Scientist: How does an antibody hold a site where greasy side chains, charged groups and exposed backbone lie close together? Burying the first is favorable, but burying the others costs them their water. The target is a DUF1971 domain-containing protein from Alphaproteobacteria.

Its sequence is: MFDAATLPAALRADHSLKAGTWGLIQVLEGEVRLTYSDPHMTTVLKPGTPGRIGPQQVHFVEPLGPMKMRVEFYDRPPDG

The starting antibody Fv is: VH: EVQLVQSGAEVKKPGSSVKVSCKASGGSLSNAADSWVRQAPGQGLEWMGVIFAIFDITDYAQKFQGRVTITADESTSTAYMELSSLRSEDTAVYYCARIDLETEDGAFKYWGQGTLVTVSS VL: NFMLTQPHSVSESPGKTVTISCTRSSGSITFKFVQWYQQRPGSAPTTVIYRNSNRASGVPDRFSGSIDSSSNSASLTISGLKTEDEADYYCQSNDDTSDYAVFGGGTKLTVL

In silico complex, binder last:
């Protein structure tokens, strides 16, 4: 689990998950901006509005103030 | 509990390379950031770089940029650090150190036992 | 980049209290968490304090950590000193904008 102070700088710049891995960004408190590179899209994540990351999908995140978030990893597309 | 077990001590000549392994038991590379930290004889701890295996991201201290390569093999739960163009001042104990990405503590929670690399002519 | 400066050595008698300082050269000590590690001779480091003041599992409550924004420093305080506390102690924090970790130079604690 990360807050704005513990979120790795690596996640604040373009990165992707390896093949066969899906990610689900859960915001527990506050807001986080998620940006995808191709196609370029930006969305604001908040409690109840998770971010979905596919394999090799280039993206990054930015805290929009005080927040708490976690990333869940799956070996197949998450249904939720 | 995660345990990090490193490869054995090595003696190297100047100008050569060394590759040190760090095998994790009881944990996954996918949930970790693994750093390499070295300690020259009688000296303090020096951070060399990190791998975020789940994201395939590495970052290196400027001092080692161009000489260090950190990699991971998820099928064996093993991280590697390769240091090239070795000099006598690279003689040190090399540690792998792990941050668990799912916990709040942000510390190097797990340390390998260390690998002594001696560079001598 | 920044430096974390620690005293080279401190010593104190059993039962007494010692404080080890860790001063950050640039950027605020409050922006990134400070960790403290203990290293006994011949062994790998172990965590004693994380996130400025939290004790790692199994660490006695006589170990405490704090930060002081006015002096831009962190402190490790060990009360009720025991001979088993004799070790090297390192503080560590991260750069403000990267995942680069910086260790202090280390402090040798002698319990006499």

Colleague: It takes a match in both shape and polarity. All structures and outcomes here are computed rather than measured, with shifts in binding reflecting how a structure prediction model rates each variant's interface. Numbering runs sequentially along each chain, and each step is compared with the incumbent, the best design so far.

Scientist: The first step is heavy-chain I57W, in CDR-H2. What does the isoleucine touch?

Colleague: The starting design has no dependable pose, so its contacts are unknown. The change is predicted to impair binding and is dropped. The variant's placement is also uncertain, so crowding by the larger tryptophan is only a guess.

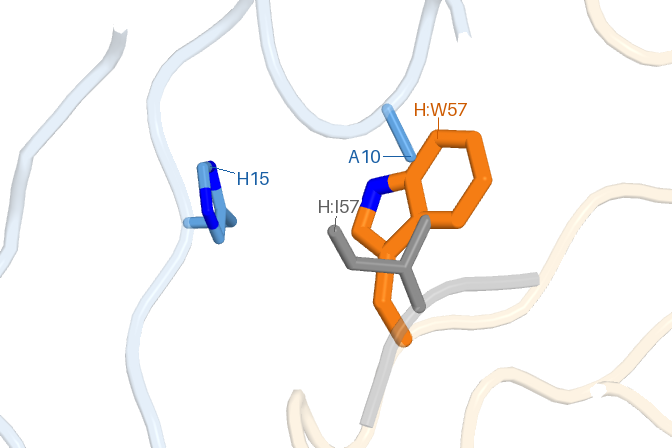
Heavy-chain I57W is shown with the old side chain in gray, the new one in orange, and target A10 and H15 in blue. These views use one predicted model apiece and draw its polar contacts as dashes; some don't hold up in repeat predictions, and the text doesn't count them.

Scientist: What about heavy-chain E102M, in CDR-H3?

Colleague: This trades a carboxylate, whose partners are unknown, for a flexible nonpolar chain. The variant is expected to be a weaker binder. No reliable contacts emerge to explain why.

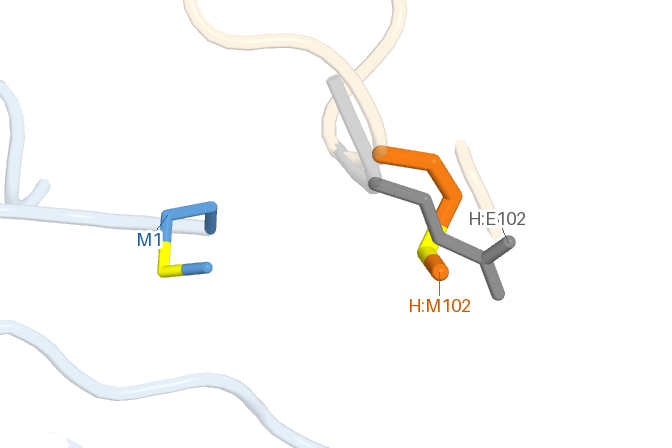
Heavy-chain E102M is shown with target M1.

Scientist: And light-chain K32V, in CDR-L1?

Colleague: A long, positive side chain, again with no assignable contacts, becomes short and branched. That is predicted to impair binding. Lysine's reach or charge may matter, but the pose remains unresolved.

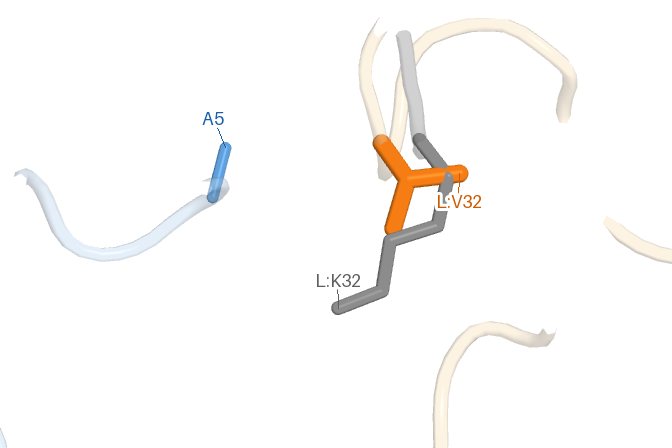
Light-chain K32V appears beside target A5.

Scientist: What happens with heavy-chain F52L, in CDR-H2?

Colleague: Leucine keeps the position hydrophobic but removes a ring whose neighbors are uncertain. A weaker binder is expected, so the starting design stays the incumbent. A flat surface may pack better here, though there is no trustworthy pose to confirm it.

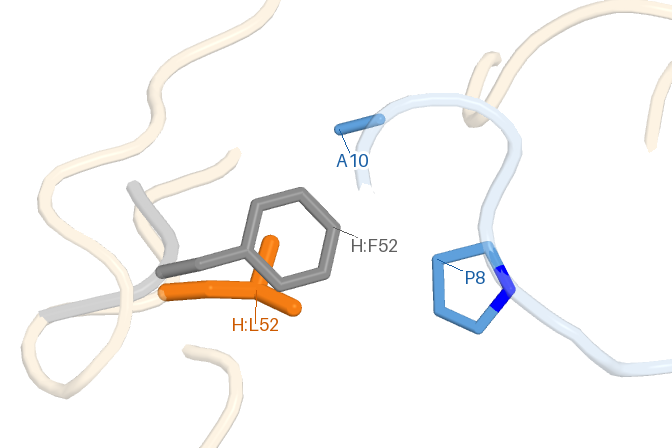
Heavy-chain F52L is drawn with target P8 and A10.

Scientist: How does heavy-chain F55Y fare, in the same loop?

Colleague: It adds a hydroxyl to another ring with no established contacts. The change is predicted to improve binding and is carried forward. The complex now has a credible pose, with heavy-chain Y55 nestled against target L11, H15, L17 and F73. Tyrosine plausibly suits a greasy patch with a polar histidine in it, although no hydrogen bond appears to account for the hydroxyl's benefit.

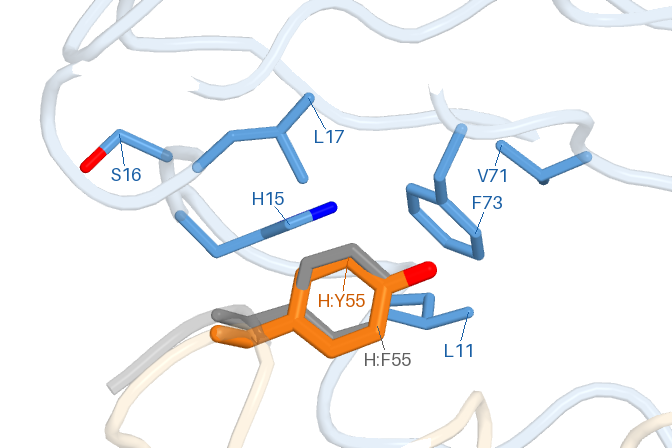
Heavy-chain F55Y is shown among target L11, H15, S16, L17, V71 and F73.

Scientist: What if that position takes a charge, with heavy-chain Y55R?

Colleague: Arginine replaces the ring lying against those target leucines, histidine and phenylalanine. The variant is expected to be a much weaker binder, and its pose becomes unreliable. A flexible, charged chain is probably a poor fit for this largely nonpolar patch.

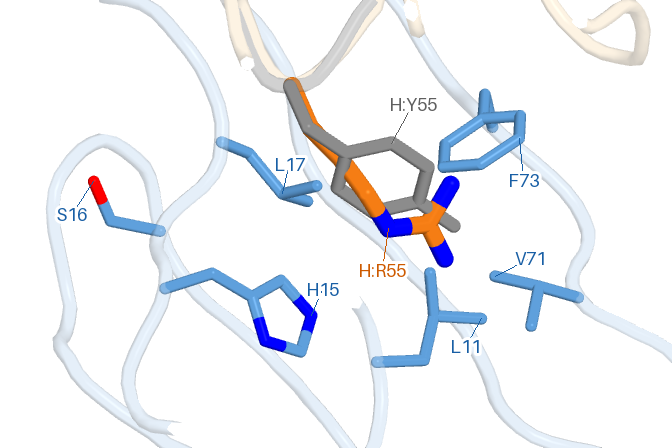
Heavy-chain Y55R is shown among target L11, H15, L17 and F73.

Scientist: What does heavy-chain A53P do?

Colleague: In the incumbent, this alanine's backbone forms a hydrogen bond with target K18. Proline is predicted to impair binding, and leaves the contacts uncertain. It restricts the backbone and has no amide hydrogen, so it may disturb the loop shape that supports this bond.

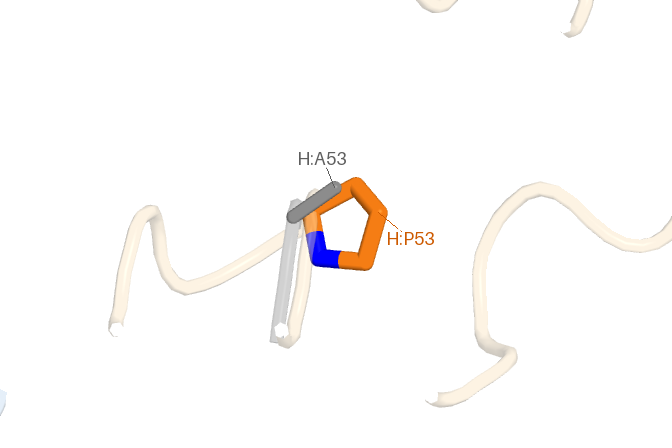
Heavy-chain A53P is shown with no target residue near enough to draw.

Scientist: Over in CDR-L3, what about light-chain D99I?

Colleague: The aspartate rests against target P8 and A9 and hydrogen-bonds to the backbone of A9 and A10. Replacing it is predicted to impair binding severely, and no convincing pose remains. Those alanines begin a helix, where backbone amides typically need an acceptor and negative charge is welcome. Isoleucine offers neither, which likely explains the loss.

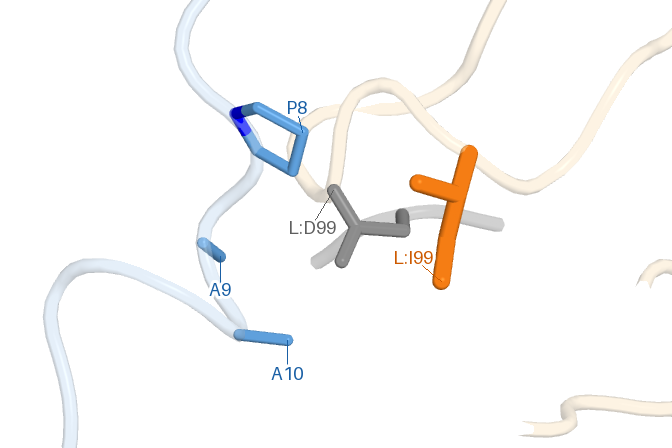
Light-chain D99I is drawn with target P8, A9 and A10.

Scientist: And light-chain D99N?

Colleague: Asparagine has nearly the shape of the aspartate at that helix end, but is neutral. It is expected to give a far weaker binder, with no settled placement. Shape and a single accepting oxygen seem insufficient, which points to a need for the charged carboxylate.

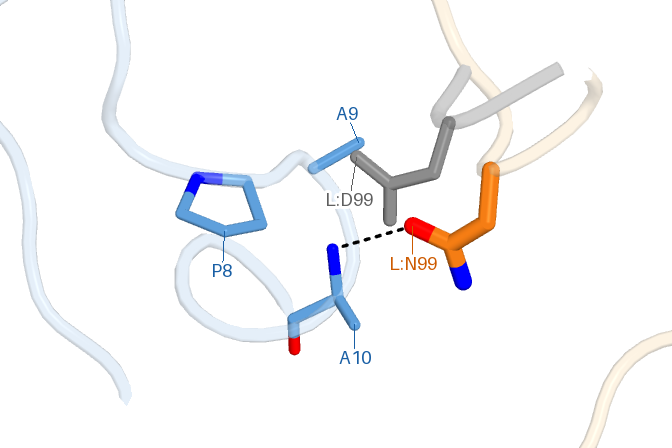
Light-chain D99N appears beside target P8, A9 and A10.

Scientist: How about the neighboring position, with light-chain S98F?

Colleague: The serine only grazes target A9. The change is predicted to impair binding greatly, and the pose becomes doubtful. So slight a contact does not explain that. Perhaps the bulky ring crowds the interface or displaces light-chain D99.

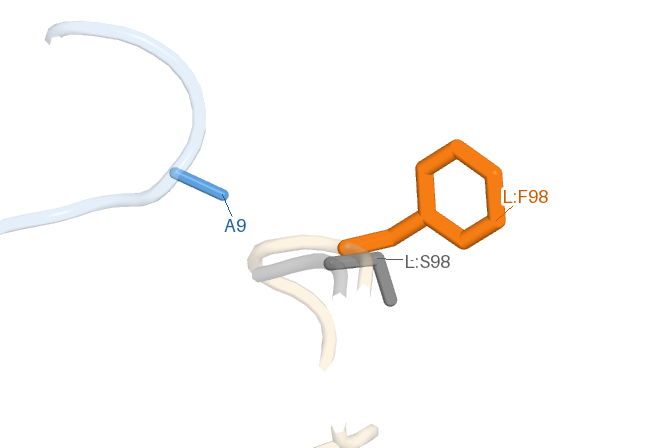
Light-chain S98F is shown with target A9.

Scientist: What does light-chain D99M give?

Colleague: Methionine replaces the aspartate bonded to the backbone of target A9 and A10. A much weaker binder is expected, with no contacts that can be trusted. Methionine is more adaptable than isoleucine, but flexibility apparently cannot replace those hydrogen bonds.

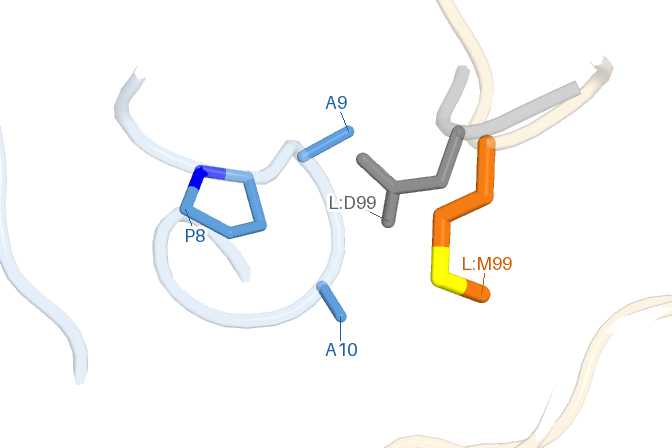
Light-chain D99M is laid onto the earlier design's pose, beside target P8, A9 and A10.

Scientist: Back in CDR-H2, what about heavy-chain Y55H?

Colleague: This puts a different aromatic ring where tyrosine meets target L11, H15, L17 and F73. It is predicted to impair binding sharply, and the variant cannot be placed reliably. Histidine is smaller and more polar. Taken with phenylalanine and arginine, it suggests that the patch prefers a large hydrophobic ring with polarity only at the tip.

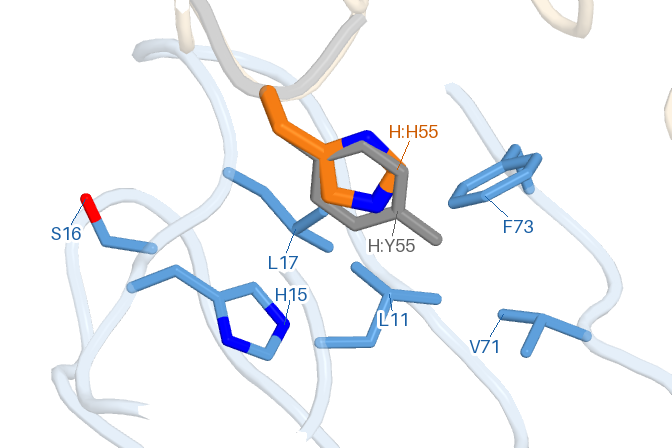
Heavy-chain Y55H is drawn among target L11, H15, L17 and F73.

Scientist: And light-chain D99S?

Colleague: Serine offers a small hydroxyl where aspartate engages the start of the target helix. This variant is expected to be a far weaker binder, and its pose is unclear. Serine can accept hydrogen bonds, but probably lacks the reach and charge needed here.

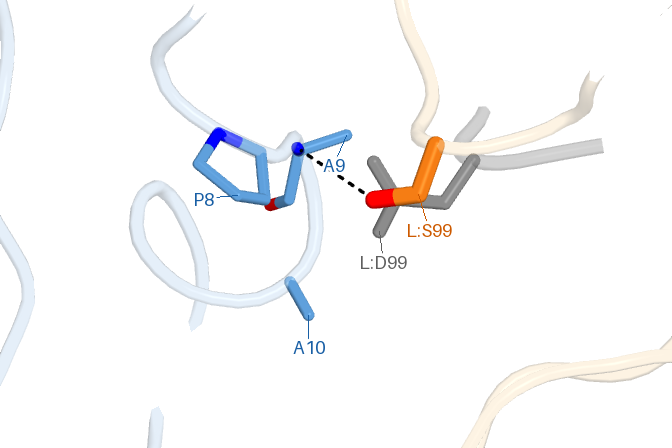
Light-chain D99S is shown with target P8, A9 and A10.

Scientist: What happens with light-chain T97N?

Colleague: The threonine makes only glancing contact with target A9. Predicted binding is essentially unchanged, so the incumbent stays. Asparagine brushes the same alanine, suggesting that either modest polar residue suits this peripheral spot.

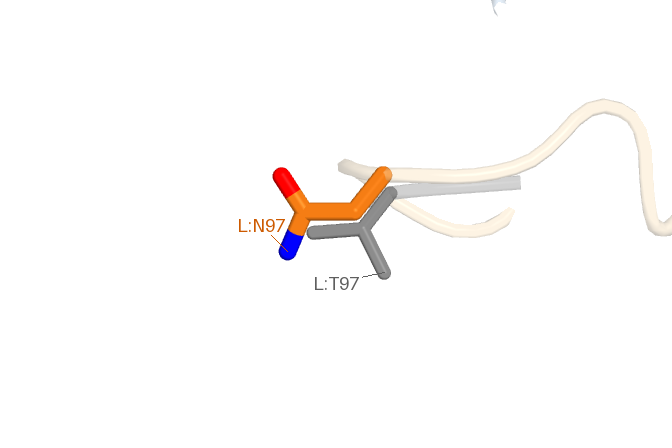
Light-chain T97N appears with no target residue close enough to be drawn.

Scientist: In CDR-H1, how does heavy-chain N31A fare?

Colleague: The asparagine leans on target F73. Trimming it is predicted to impair binding, and the pose loses its definition. Alanine may be too short to cover that ring, since even a polar side chain can supply useful packing.

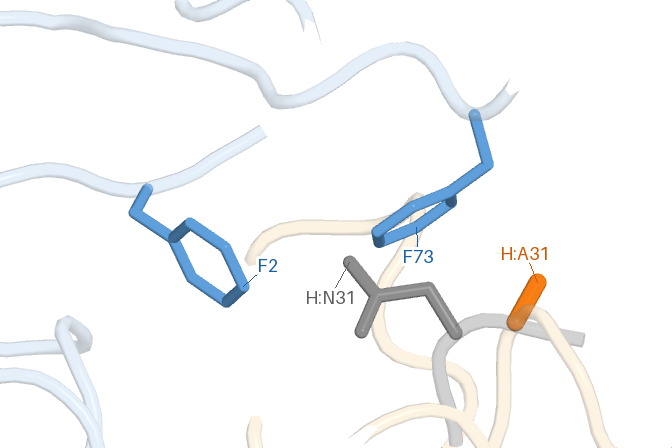
Heavy-chain N31A is drawn with target F2 and F73.

Scientist: What about light-chain F33Y, in CDR-L1?

Colleague: The phenylalanine sits against target A5 and T6. The variant is expected to be a much stronger binder and becomes the incumbent. Tyrosine keeps those contacts, and also touches and hydrogen-bonds to target D3. Nearby, light-chain K32 gains a hydrogen bond to the backbone of target A5.

Target D3 loses its salt bridge with light-chain R51, but is also no longer close to the like charge of heavy-chain E104. The new bonds and reduced repulsion probably outweigh the lost bridge.

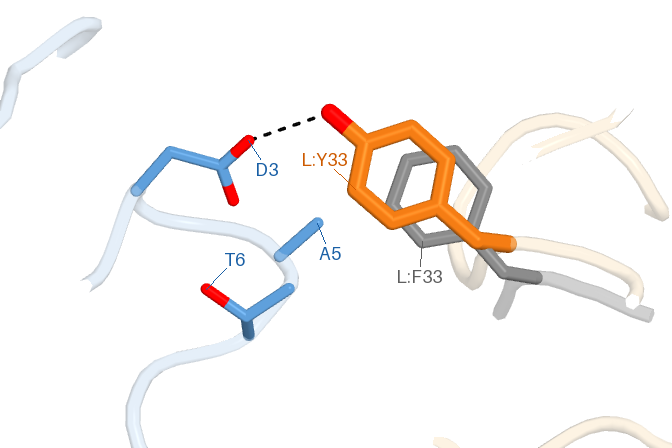
Light-chain F33Y is shown with target D3, A5 and T6.

Scientist: On that incumbent, what does light-chain D99F do?

Colleague: The aspartate still touches target P8 and A9 and bonds to the backbone of A9 and A10. Phenylalanine is predicted to impair binding heavily and is not kept. No dependable pose results, and a large nonpolar surface seems no substitute for the carboxylate.

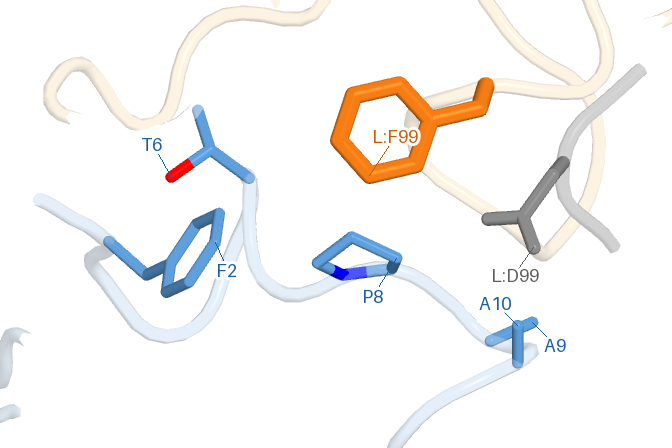
Light-chain D99F is laid onto the earlier design's pose, with target F2, T6, P8, A9 and A10.

Scientist: Which design comes out best overall?

Colleague: The one carrying heavy-chain F55Y and light-chain F33Y. It is expected to be a far stronger binder than the start, although confidence in its modelled interface is only moderate.

Its sequence is: VH: EVQLVQSGAEVKKPGSSVKVSCKASGGSLSNAADSWVRQAPGQGLEWMGVIFAIYDITDYAQKFQGRVTITADESTSTAYMELSSLRSEDTAVYYCARIDLETEDGAFKYWGQGTLVTVSS VL: NFMLTQPHSVSESPGKTVTISCTRSSGSITFKYVQWYQQRPGSAPTTVIYRNSNRASGVPDRFSGSIDSSSNSASLTISGLKTEDEADYYCQSNDDTSDYAVFGGGTKLTVL

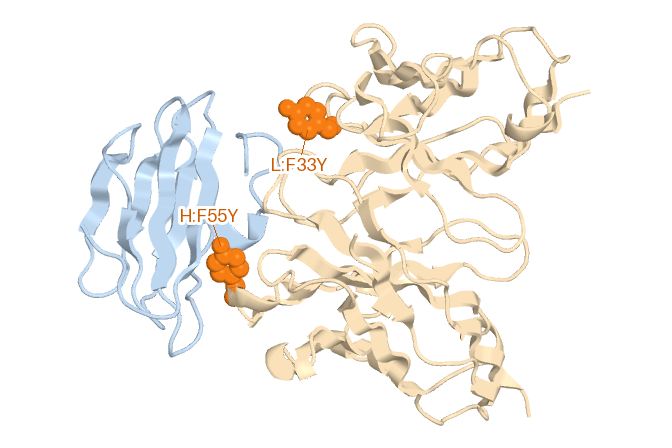
The whole final complex is shown with the target in pale blue, the binder in pale orange, and the side chains that differ from the start as orange spheres.

Scientist: So what does this target want from a binder?

Colleague: The predictions favor tyrosine at heavy-chain position 55, against target L11, H15, L17 and F73, and tyrosine at light-chain position 33, where it can hydrogen-bond to target D3. They also favor aspartate at light-chain position 99, meeting the backbone at the start of the target helix. Every replacement tried there, polar or nonpolar, is predicted to impair binding greatly.

Around these, they favor keeping heavy-chain F52 against target P8 and A10, heavy-chain I57 against target A10 and H15, heavy-chain N31 on target F73, and light-chain K32 within reach of target A5. Heavy-chain E102 is preferred to methionine, for reasons the contacts leave open. Heavy-chain E74 and E104 form modelled salt bridges with target K18 and K68 respectively, though no step tests them.

The changes to avoid, on these predictions, are arginine or histidine at heavy-chain position 55, proline at heavy-chain position 53, bulky rings at heavy-chain position 57 or light-chain position 98, and loss of the carboxylate at light-chain position 99.